Designing a minibinder against a bacterial CIA30 protein

The target is a bacterial NADH:ubiquinone oxidoreductase complex I intermediate-associated protein 30 (CIA30), or possibly one domain of it. Its binding site combines a short hydrophobic helix, strands bearing arginines and nonpolar side chains, and the surrounding loops.

Target sequence: MGEQRKTITDFKHPPLLRWTSVNDVVMGGVSDSLMQVSDEGTGLFAGHLSLENNGGFASVRAPLPENDFSGYDGILLRVKGDGKRYSFRVRTDILFDGVLYRQEFDTEAEKWIDVSLSFRSFRPSFRGRDVPDAPPLDPSRVFQIGFLISDKQEGEFRLEIERIEGYGA

Starting minibinder, 79 residues: QEEDEEDEDADLEEAIKEAIARAKKRKFSPGGLKNIEKVLKEFRGMTRLQRMETVFYGFEESGLEDDDPLMQALAKAAQ

Predicted complex (target, then binder):
Amino acid sequence: MGEQRKTITDFKHPPLLRWTSVNDVVMGGVSDSLMQVSDEGTGLFAGHLSLENNGGFASVRAPLPENDFSGYDGILLRVKGDGKRYSFRVRTDILFDGVLYRQEFDTEAEKWIDVSLSFRSFRPSFRGRDVPDAPPLDPSRVFQIGFLISDKQEGEFRLEIERIEGYGA
Amino acid sequence: QEEDEEDEDADLEEAIKEAIARAKKRKFSPGGLKNIEKVLKEFRGMTRLQRMETVFYGFEESGLEDDDPLMQALAKAAQ
């Protein structure tokens, strides 16, 4: 009681987000990824991470049609992972000339967990560098979200996502 | 002042040539070099925003510094 929630997606009900894979092929790598809907109606971020050809990342991104989270404190994920570490990403610009906001989370193999990602705890980066003097994430401008795996975690990966929401007190 | 379309195409082609030349100096496998060449060929059919998005994610995760000659050439090709 008293908590605010704003659904971003539950992968079952409209509007459904348009997910796009963005992988290290842009720089010659061979990793792959996809966001699909599982037989149980959950999102499934899965693929293969390869370090070949100086690669080492796989990701999916989606723009948000409802992108103003003023008054909310952060993002709440309900996920079941594979024990690997994932990164949640937010962009607050549409010209790709600003900072990327990121926050990492660990998973436990085959266990559903809730992950709270406070807006205040997102770390800004620009072209691969931390930029701690950048403005904090502006919750009124959550234009794109994404999931990414890297950190030399070679091999098959699987992250199941039941829902993504904004949360607030 | 707006640029002439012919000048923009020539600038893009020059930047693509430079990016390919820089990629060839790296020790990529033949498949990796082929992937980079394919991405750069696709730039010809993209808007600047699409090219920027493509290169941006490469910057964020490549481990290459923004003063790396390949990264500079990719950024120039994207504008």

At the start, the binder's second helix lies against target Val26, Met27 and Gly28, its third helix reaches target Phe57, Arg89 and Phe96, and the following acidic loop pairs with target Arg129. All structures and outcomes here come from a structure prediction model, and none has been tested experimentally. Every mutation is in the binder, and each variant is built on and compared with the baseline, the best design so far.

1. What happens when Phe28Lys, Glu61Met and Glu65Lys are made together? The variant ranks worse. In the baseline, binder Phe28 rests on target Asn53, while Glu61 and Glu65 form salt bridges with target Arg89 and Arg129. Neither methionine nor lysine can replace those bridges, which may explain the drop, but the model cannot place the variant reliably.

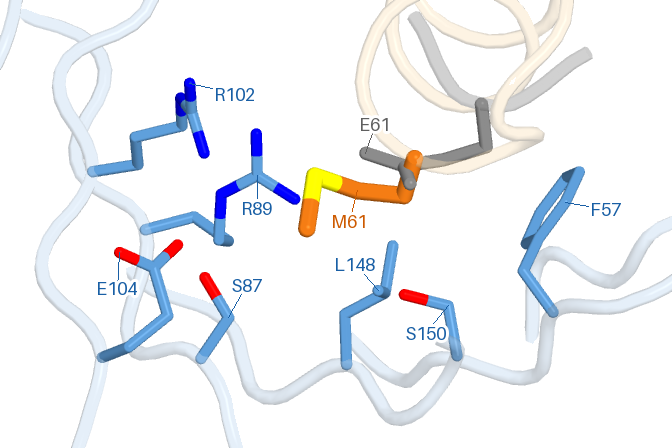
Glu61Met near target Phe57, Arg89 and Leu148, with the old side chain gray, the new one orange and target residues blue. Only one of the repeated predictions is pictured each time, with dashes for its possible hydrogen bonds; the discussion ignores those that don't recur across predictions.

2. How does the binder fare with Gly32Asp, Gly58Leu and Glu61Tyr? Computed binding goes down sharply. Binder Gly32 grazes target Gly28 and Asn53, and Gly58 grazes target Val26, Met27 and Phe57, so side chains here may crowd the interface. Tyrosine also lacks the charge that pairs with target Arg89. With no dependable pose, these remain inferences.

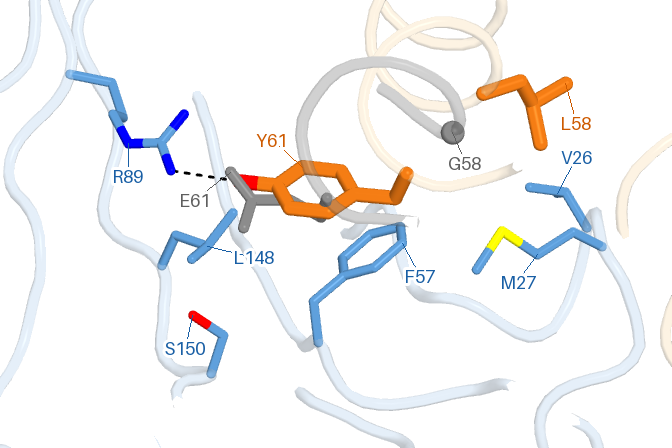
Glu61Tyr and Gly58Leu with target Val26, Met27, Phe57 and Arg89.

3. What is the effect of Phe28Arg, Glu53Trp and Glu65Ala? The set is predicted to be very damaging. Binder Glu53, on the third helix, lies against target Phe96, where tryptophan may be too bulky, and alanine at 65 cannot pair with target Arg129. The new contacts are uncertain, and no single mutation can be blamed.

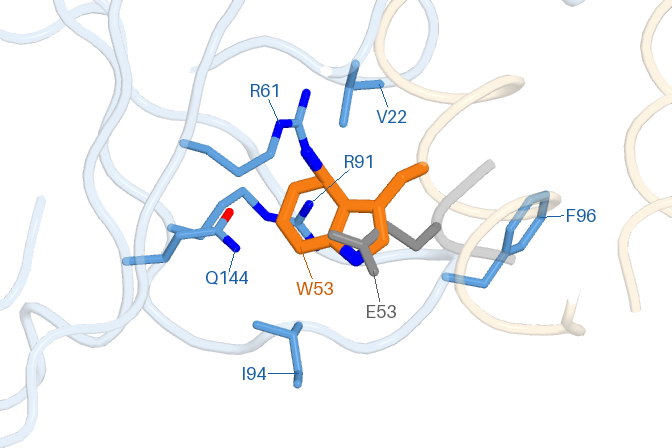
Glu53Trp among target Arg61, Arg91 and Phe96.

4. Where does a variant with Phe28Ile, Tyr57Ile and Glu60Lys rank? It ranks far worse. Binder Tyr57 normally contacts target Val22, Arg61 and Phe96 and hydrogen-bonds to target Gln144. Binder Glu60 hydrogen-bonds to target Ser125 and the backbone of Arg127 and Gly128. No clear pose emerges, but isoleucine has no hydroxyl, and lysine probably suits this arginine-bearing loop poorly.

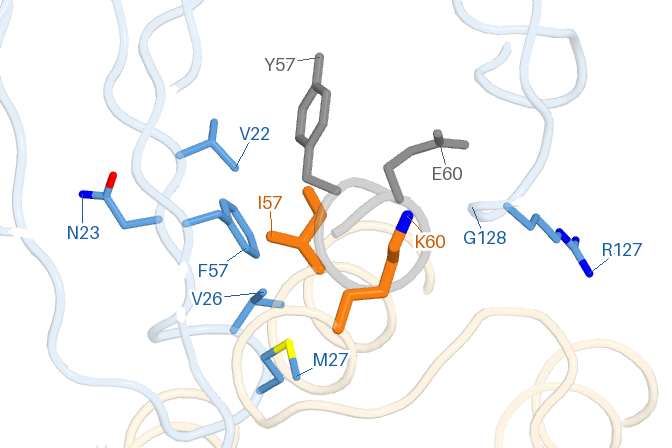
Glu60Lys and Tyr57Ile, laid onto the earlier design's pose, with target Val22, Phe57, Arg127 and Gly128.

5. Do Leu33Glu, Glu53His and Glu61Met raise or lower computed binding? They lower it. Binder Leu33 has no stable target contact, whereas Glu53 touches target Phe96 and Glu61 pairs with target Arg89. Losing that pair to methionine is again a plausible cost, though the mutation is not isolated and the variant's placement is unclear.

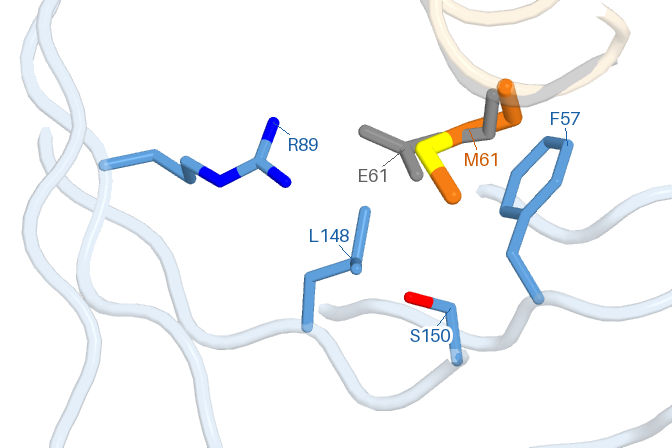
Glu61Met beside target Phe57, Arg89, Leu148 and Ser150.

6. What do Asn35Asp and Val39Met, both on the second helix, do? By the model, they make the design less likely to bind. Binder Asn35 hydrogen-bonds to the backbone of target Gly29, and Val39 sits against target Val26. Aspartate lacks asparagine's hydrogen-bond donor and methionine needs more room than valine, but there is no trustworthy pose to confirm either explanation.

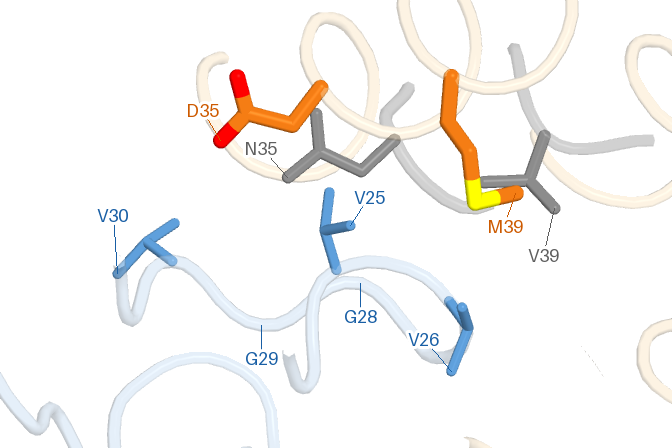
Asn35Asp and Val39Met with target Val25, Val26, Gly28 and Gly29.

7. How do Lys27Arg and Glu61Lys compare with the baseline, still the starting design? The variant ranks better, and both mutations are carried forward. Binder Lys61 stays against target Phe57 and trades the salt bridge with target Arg89 for one with Asp151, so either charge can find a partner here. Binder Arg27 only brushes target Asn53. The pose also shifts, bringing binder Ile36 onto target Val26 and breaking the bond from Tyr57 to target Gln144, so the gain has no single clear source.

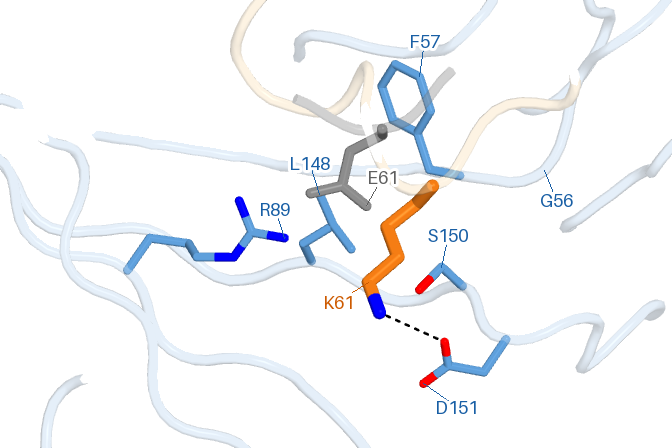
Glu61Lys with target Phe57, Arg89, Ser150 and Asp151.

8. What follows from Glu53Gln, Lys61Asp and Gly63Lys? Computed binding goes up, and this variant becomes the baseline. Binder Asp61 restores the salt bridge with target Arg89 and the contact with target Leu148. Position 53 gives up a salt bridge with target Arg61, and its new amide hydrogen-bonds to the backbone of target Ile94 and Leu95. Binder Lys63 loses glycine's backbone bond to target Asn54 and finds no steady partner. The contacts point to positions 53 and 61, though neither is tested alone.

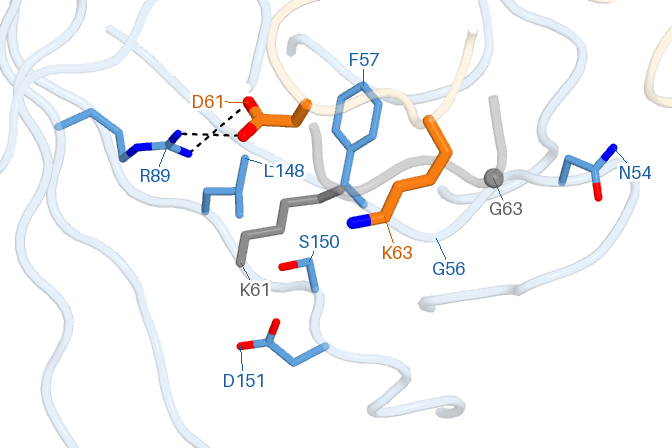
Lys61Asp and Gly63Lys with target Asn54, Phe57, Arg89 and Asp151.

9. How does the model judge Phe28Tyr with Glu65Asp? The pair is far inferior by the score. Binder Tyr28 adds a hydrogen bond to the backbone of target Met27, but Asp65 loses the salt bridge with target Arg129, perhaps because it is shorter than glutamate. Binder Gln53 also loses its bonds to the backbone of target Ile94 and Leu95. These losses may outweigh the gain.

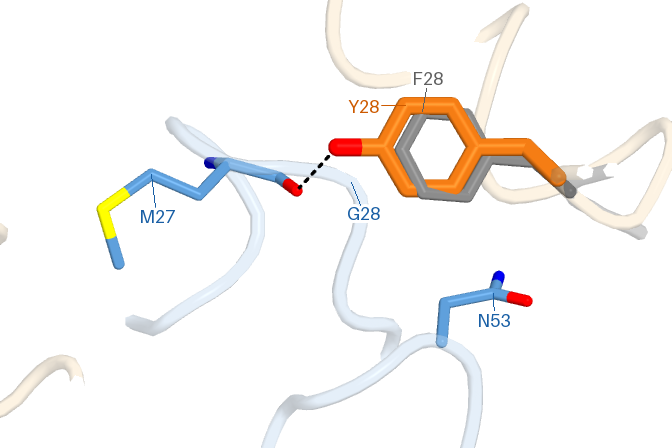
Phe28Tyr beside target Met27, Gly28 and Asn53.

10. What do Gly32Asp and Gly58Leu do when position 61 is left alone? Computed binding again falls steeply, so the earlier Glu61Tyr is not needed for a large loss. Binder Gly32 lies close to target Gly28, Val30 and Asn53, and Gly58 close to target Val22, Val26 and Phe57. The new pose is unresolved, but at least one of these glycines probably allows a close approach.

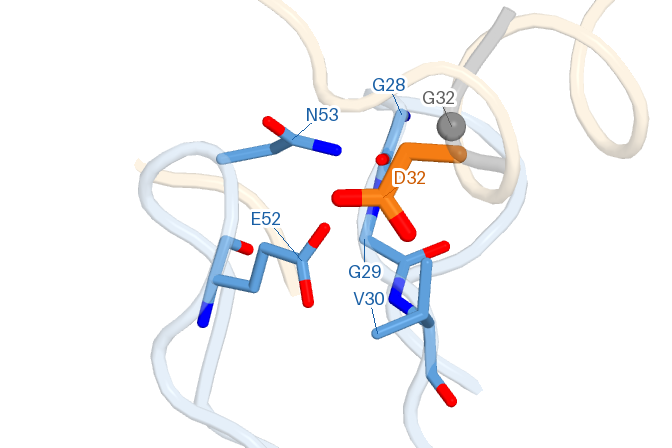
Gly32Asp, laid onto the earlier design's pose, with target Gly28, Val30, Glu52 and Asn53.

11. Is a variant with Phe28Tyr, Leu64Ala and Leu74Val more or less likely to bind? It is much less likely to bind, by the model. Binder Leu64, in the loop after the third helix, covers target Met27, and Leu74 on the fourth helix skims target Val26. Shortening both may leave this hydrophobic patch exposed, although the variant cannot be placed with confidence.

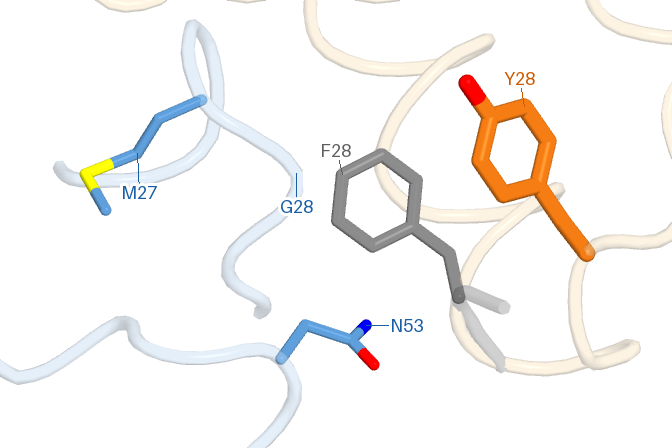
Phe28Tyr, laid onto the earlier design's pose, with target Met27, Gly28 and Asn53.

12. What comes of Gly32Phe, Ile36Ser and Leu74Phe? The variant ranks far worse. Binder Ile36 nestles against target Met27 and Gly28, and small, polar serine is an unlikely substitute. A ring at position 32 may also collide with the target loop that glycine lightly touches. No reliable structure is available to separate these effects from that of enlarging Leu74.

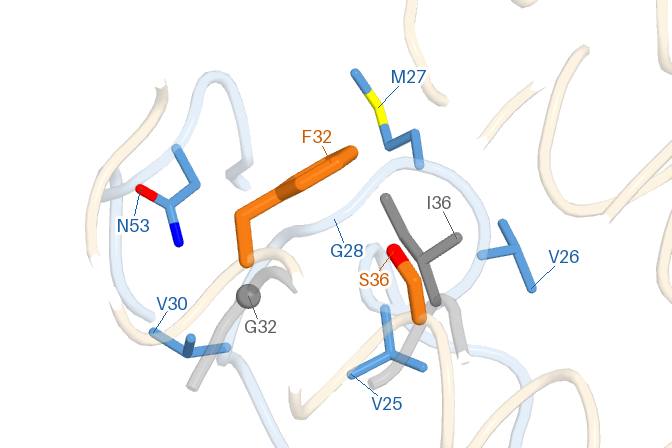
Gly32Phe and Ile36Ser with target Met27, Gly28, Val30 and Asn53.

13. How do Ile36Phe, Val55Phe and Glu60Trp affect the design? They are predicted to be severely damaging. Tryptophan cannot reproduce the hydrogen bonds that the carboxylate of binder Glu60 accepts around target Ser125 to Gly128. The phenylalanines may also overfill the space beside target Val26 and Met27, though their positions are uncertain.

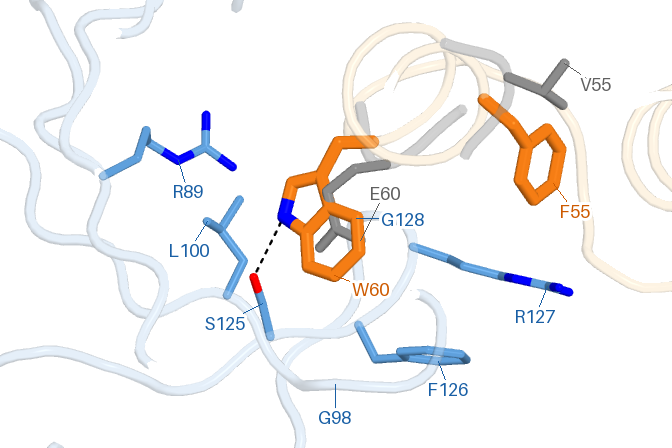
Glu60Trp and Val55Phe with target Leu100, Ser125, Phe126 and Arg127.

14. What is the result of Ile20Val, Arg27Lys and Phe28Tyr? The combination is predicted to be advantageous and becomes the baseline. Binder Tyr28 keeps the ring's contacts with target Gly28 and Asn53 and adds hydrogen bonds to target Asn54 and the backbone of Asn53. Binder Val20 has no lasting target contact, and the restored Lys27 only grazes target Asn53. Tyrosine is therefore the likeliest contributor, though not isolated, and its earlier poor showings may reflect the accompanying mutations.

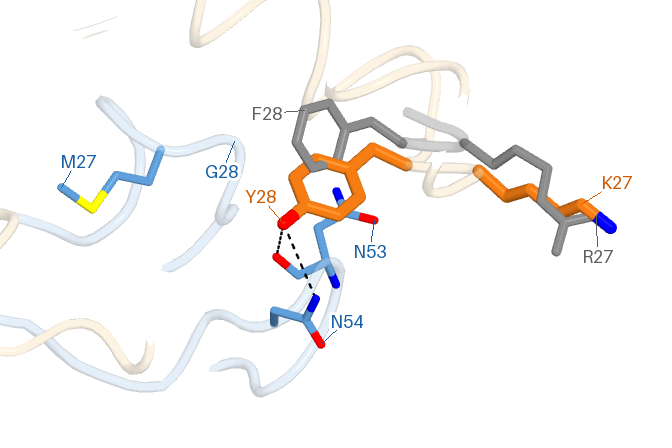
Phe28Tyr and Arg27Lys with target Gly28, Asn53 and Asn54.

15. Which way does computed binding move with Leu64Ala, Glu65Asp and Leu74Val? It goes down a long way. Both binder leucines now rest on target Met27, and the smaller replacements lose that contact. Binder Asp65 again fails to pair with target Arg129. The pose shifts and contacts with target Leu95 and Phe96 are lost, suggesting that the disturbance spreads across the interface.

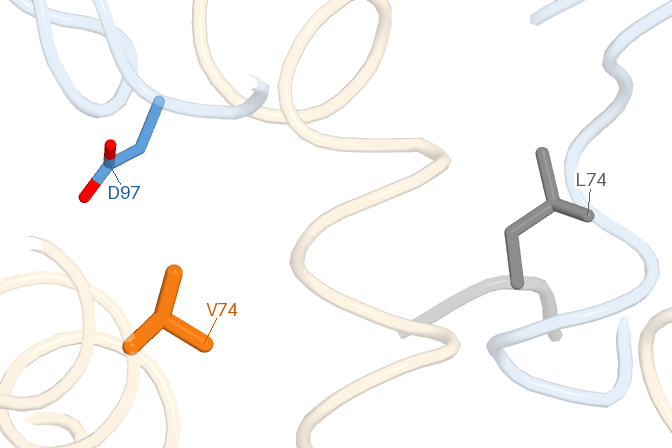
Leu74Val, with the old binder laid onto the new pose and target Asp97 drawn.

16. How does the pair Glu37Lys and Leu64Ala rank? It ranks far worse. Binder Glu37 makes no consistent target contact, so suspicion falls on removing the leucine that covers target Met27. The model gives no firm pose, however, and an indirect effect of the charge reversal cannot be excluded.

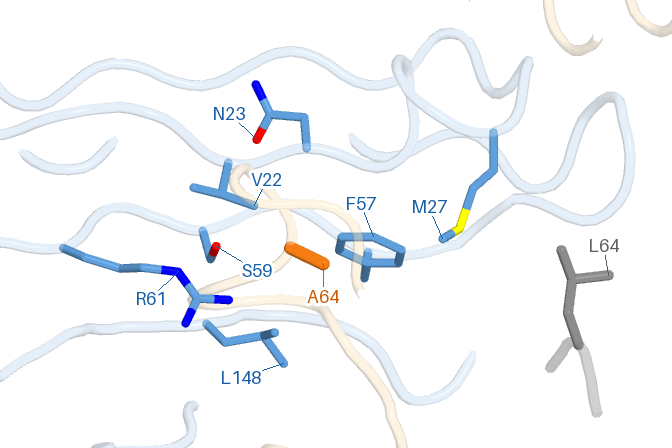
Leu64Ala, laid onto the earlier design's pose, with target Met27, Phe57 and Leu148.

17. What happens with Phe43Leu, Leu64Ala and Leu74Val? By the score, the variant is greatly inferior. Binder Ala64 hardly reaches target Met27, Val74 only skims target Val26, and position 43 has no steady target contact before or after. A new salt bridge from binder Glu60 to target Arg91 apparently cannot make up for the lost hydrophobic packing.

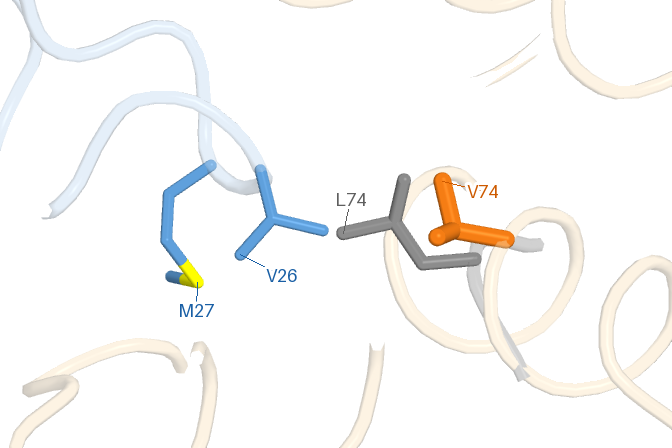
Leu74Val beside target Val26 and Met27.

The best design overall is variant 14, which ranks far better than the start and has a confidently predicted interface. It differs from the start by Ile20Val, Phe28Tyr, Glu53Gln, Glu61Asp and Gly63Lys.

Final sequence: QEEDEEDEDADLEEAIKEAVARAKKRKYSPGGLKNIEKVLKEFRGMTRLQRMQTVFYGFEDSKLEDDDPLMQALAKAAQ

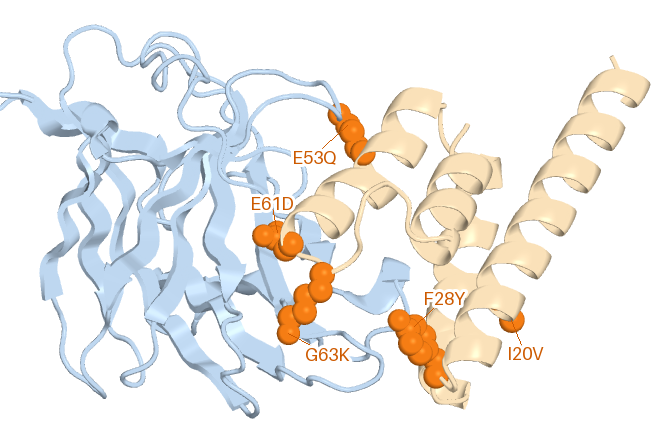
The whole final complex, with the target pale blue, the binder pale orange and side chains that differ from the start as orange spheres.

The predictions favor a binder that covers target Val25, Val26 and Met27 with aliphatic side chains, here Ile36, Val39, Leu64 and Leu74, and keeps glycine at positions 32 and 58. Binder Leu49, Met52 and Phe56 cover another hydrophobic patch at target Leu95 and Phe96.

They also favor acids facing the target's basic side: binder Asp61, Glu65 and Asp66 pair with target Arg89, Arg129 and Arg127, while Glu60 hydrogen-bonds to target Ser125 and the nearby backbone. Lysine at 61 can use target Asp151 instead. Binder Tyr28, Ser29, Asn35, Gln53 and Tyr57 supply hydrogen bonds to the target's loops.

The changes to avoid, judging from mutations made in combination, are shrinking binder Leu64, adding bulk at the close-lying glycines, replacing Ile36 or Glu60, making position 61 uncharged, and shortening Glu65 or removing its negative charge.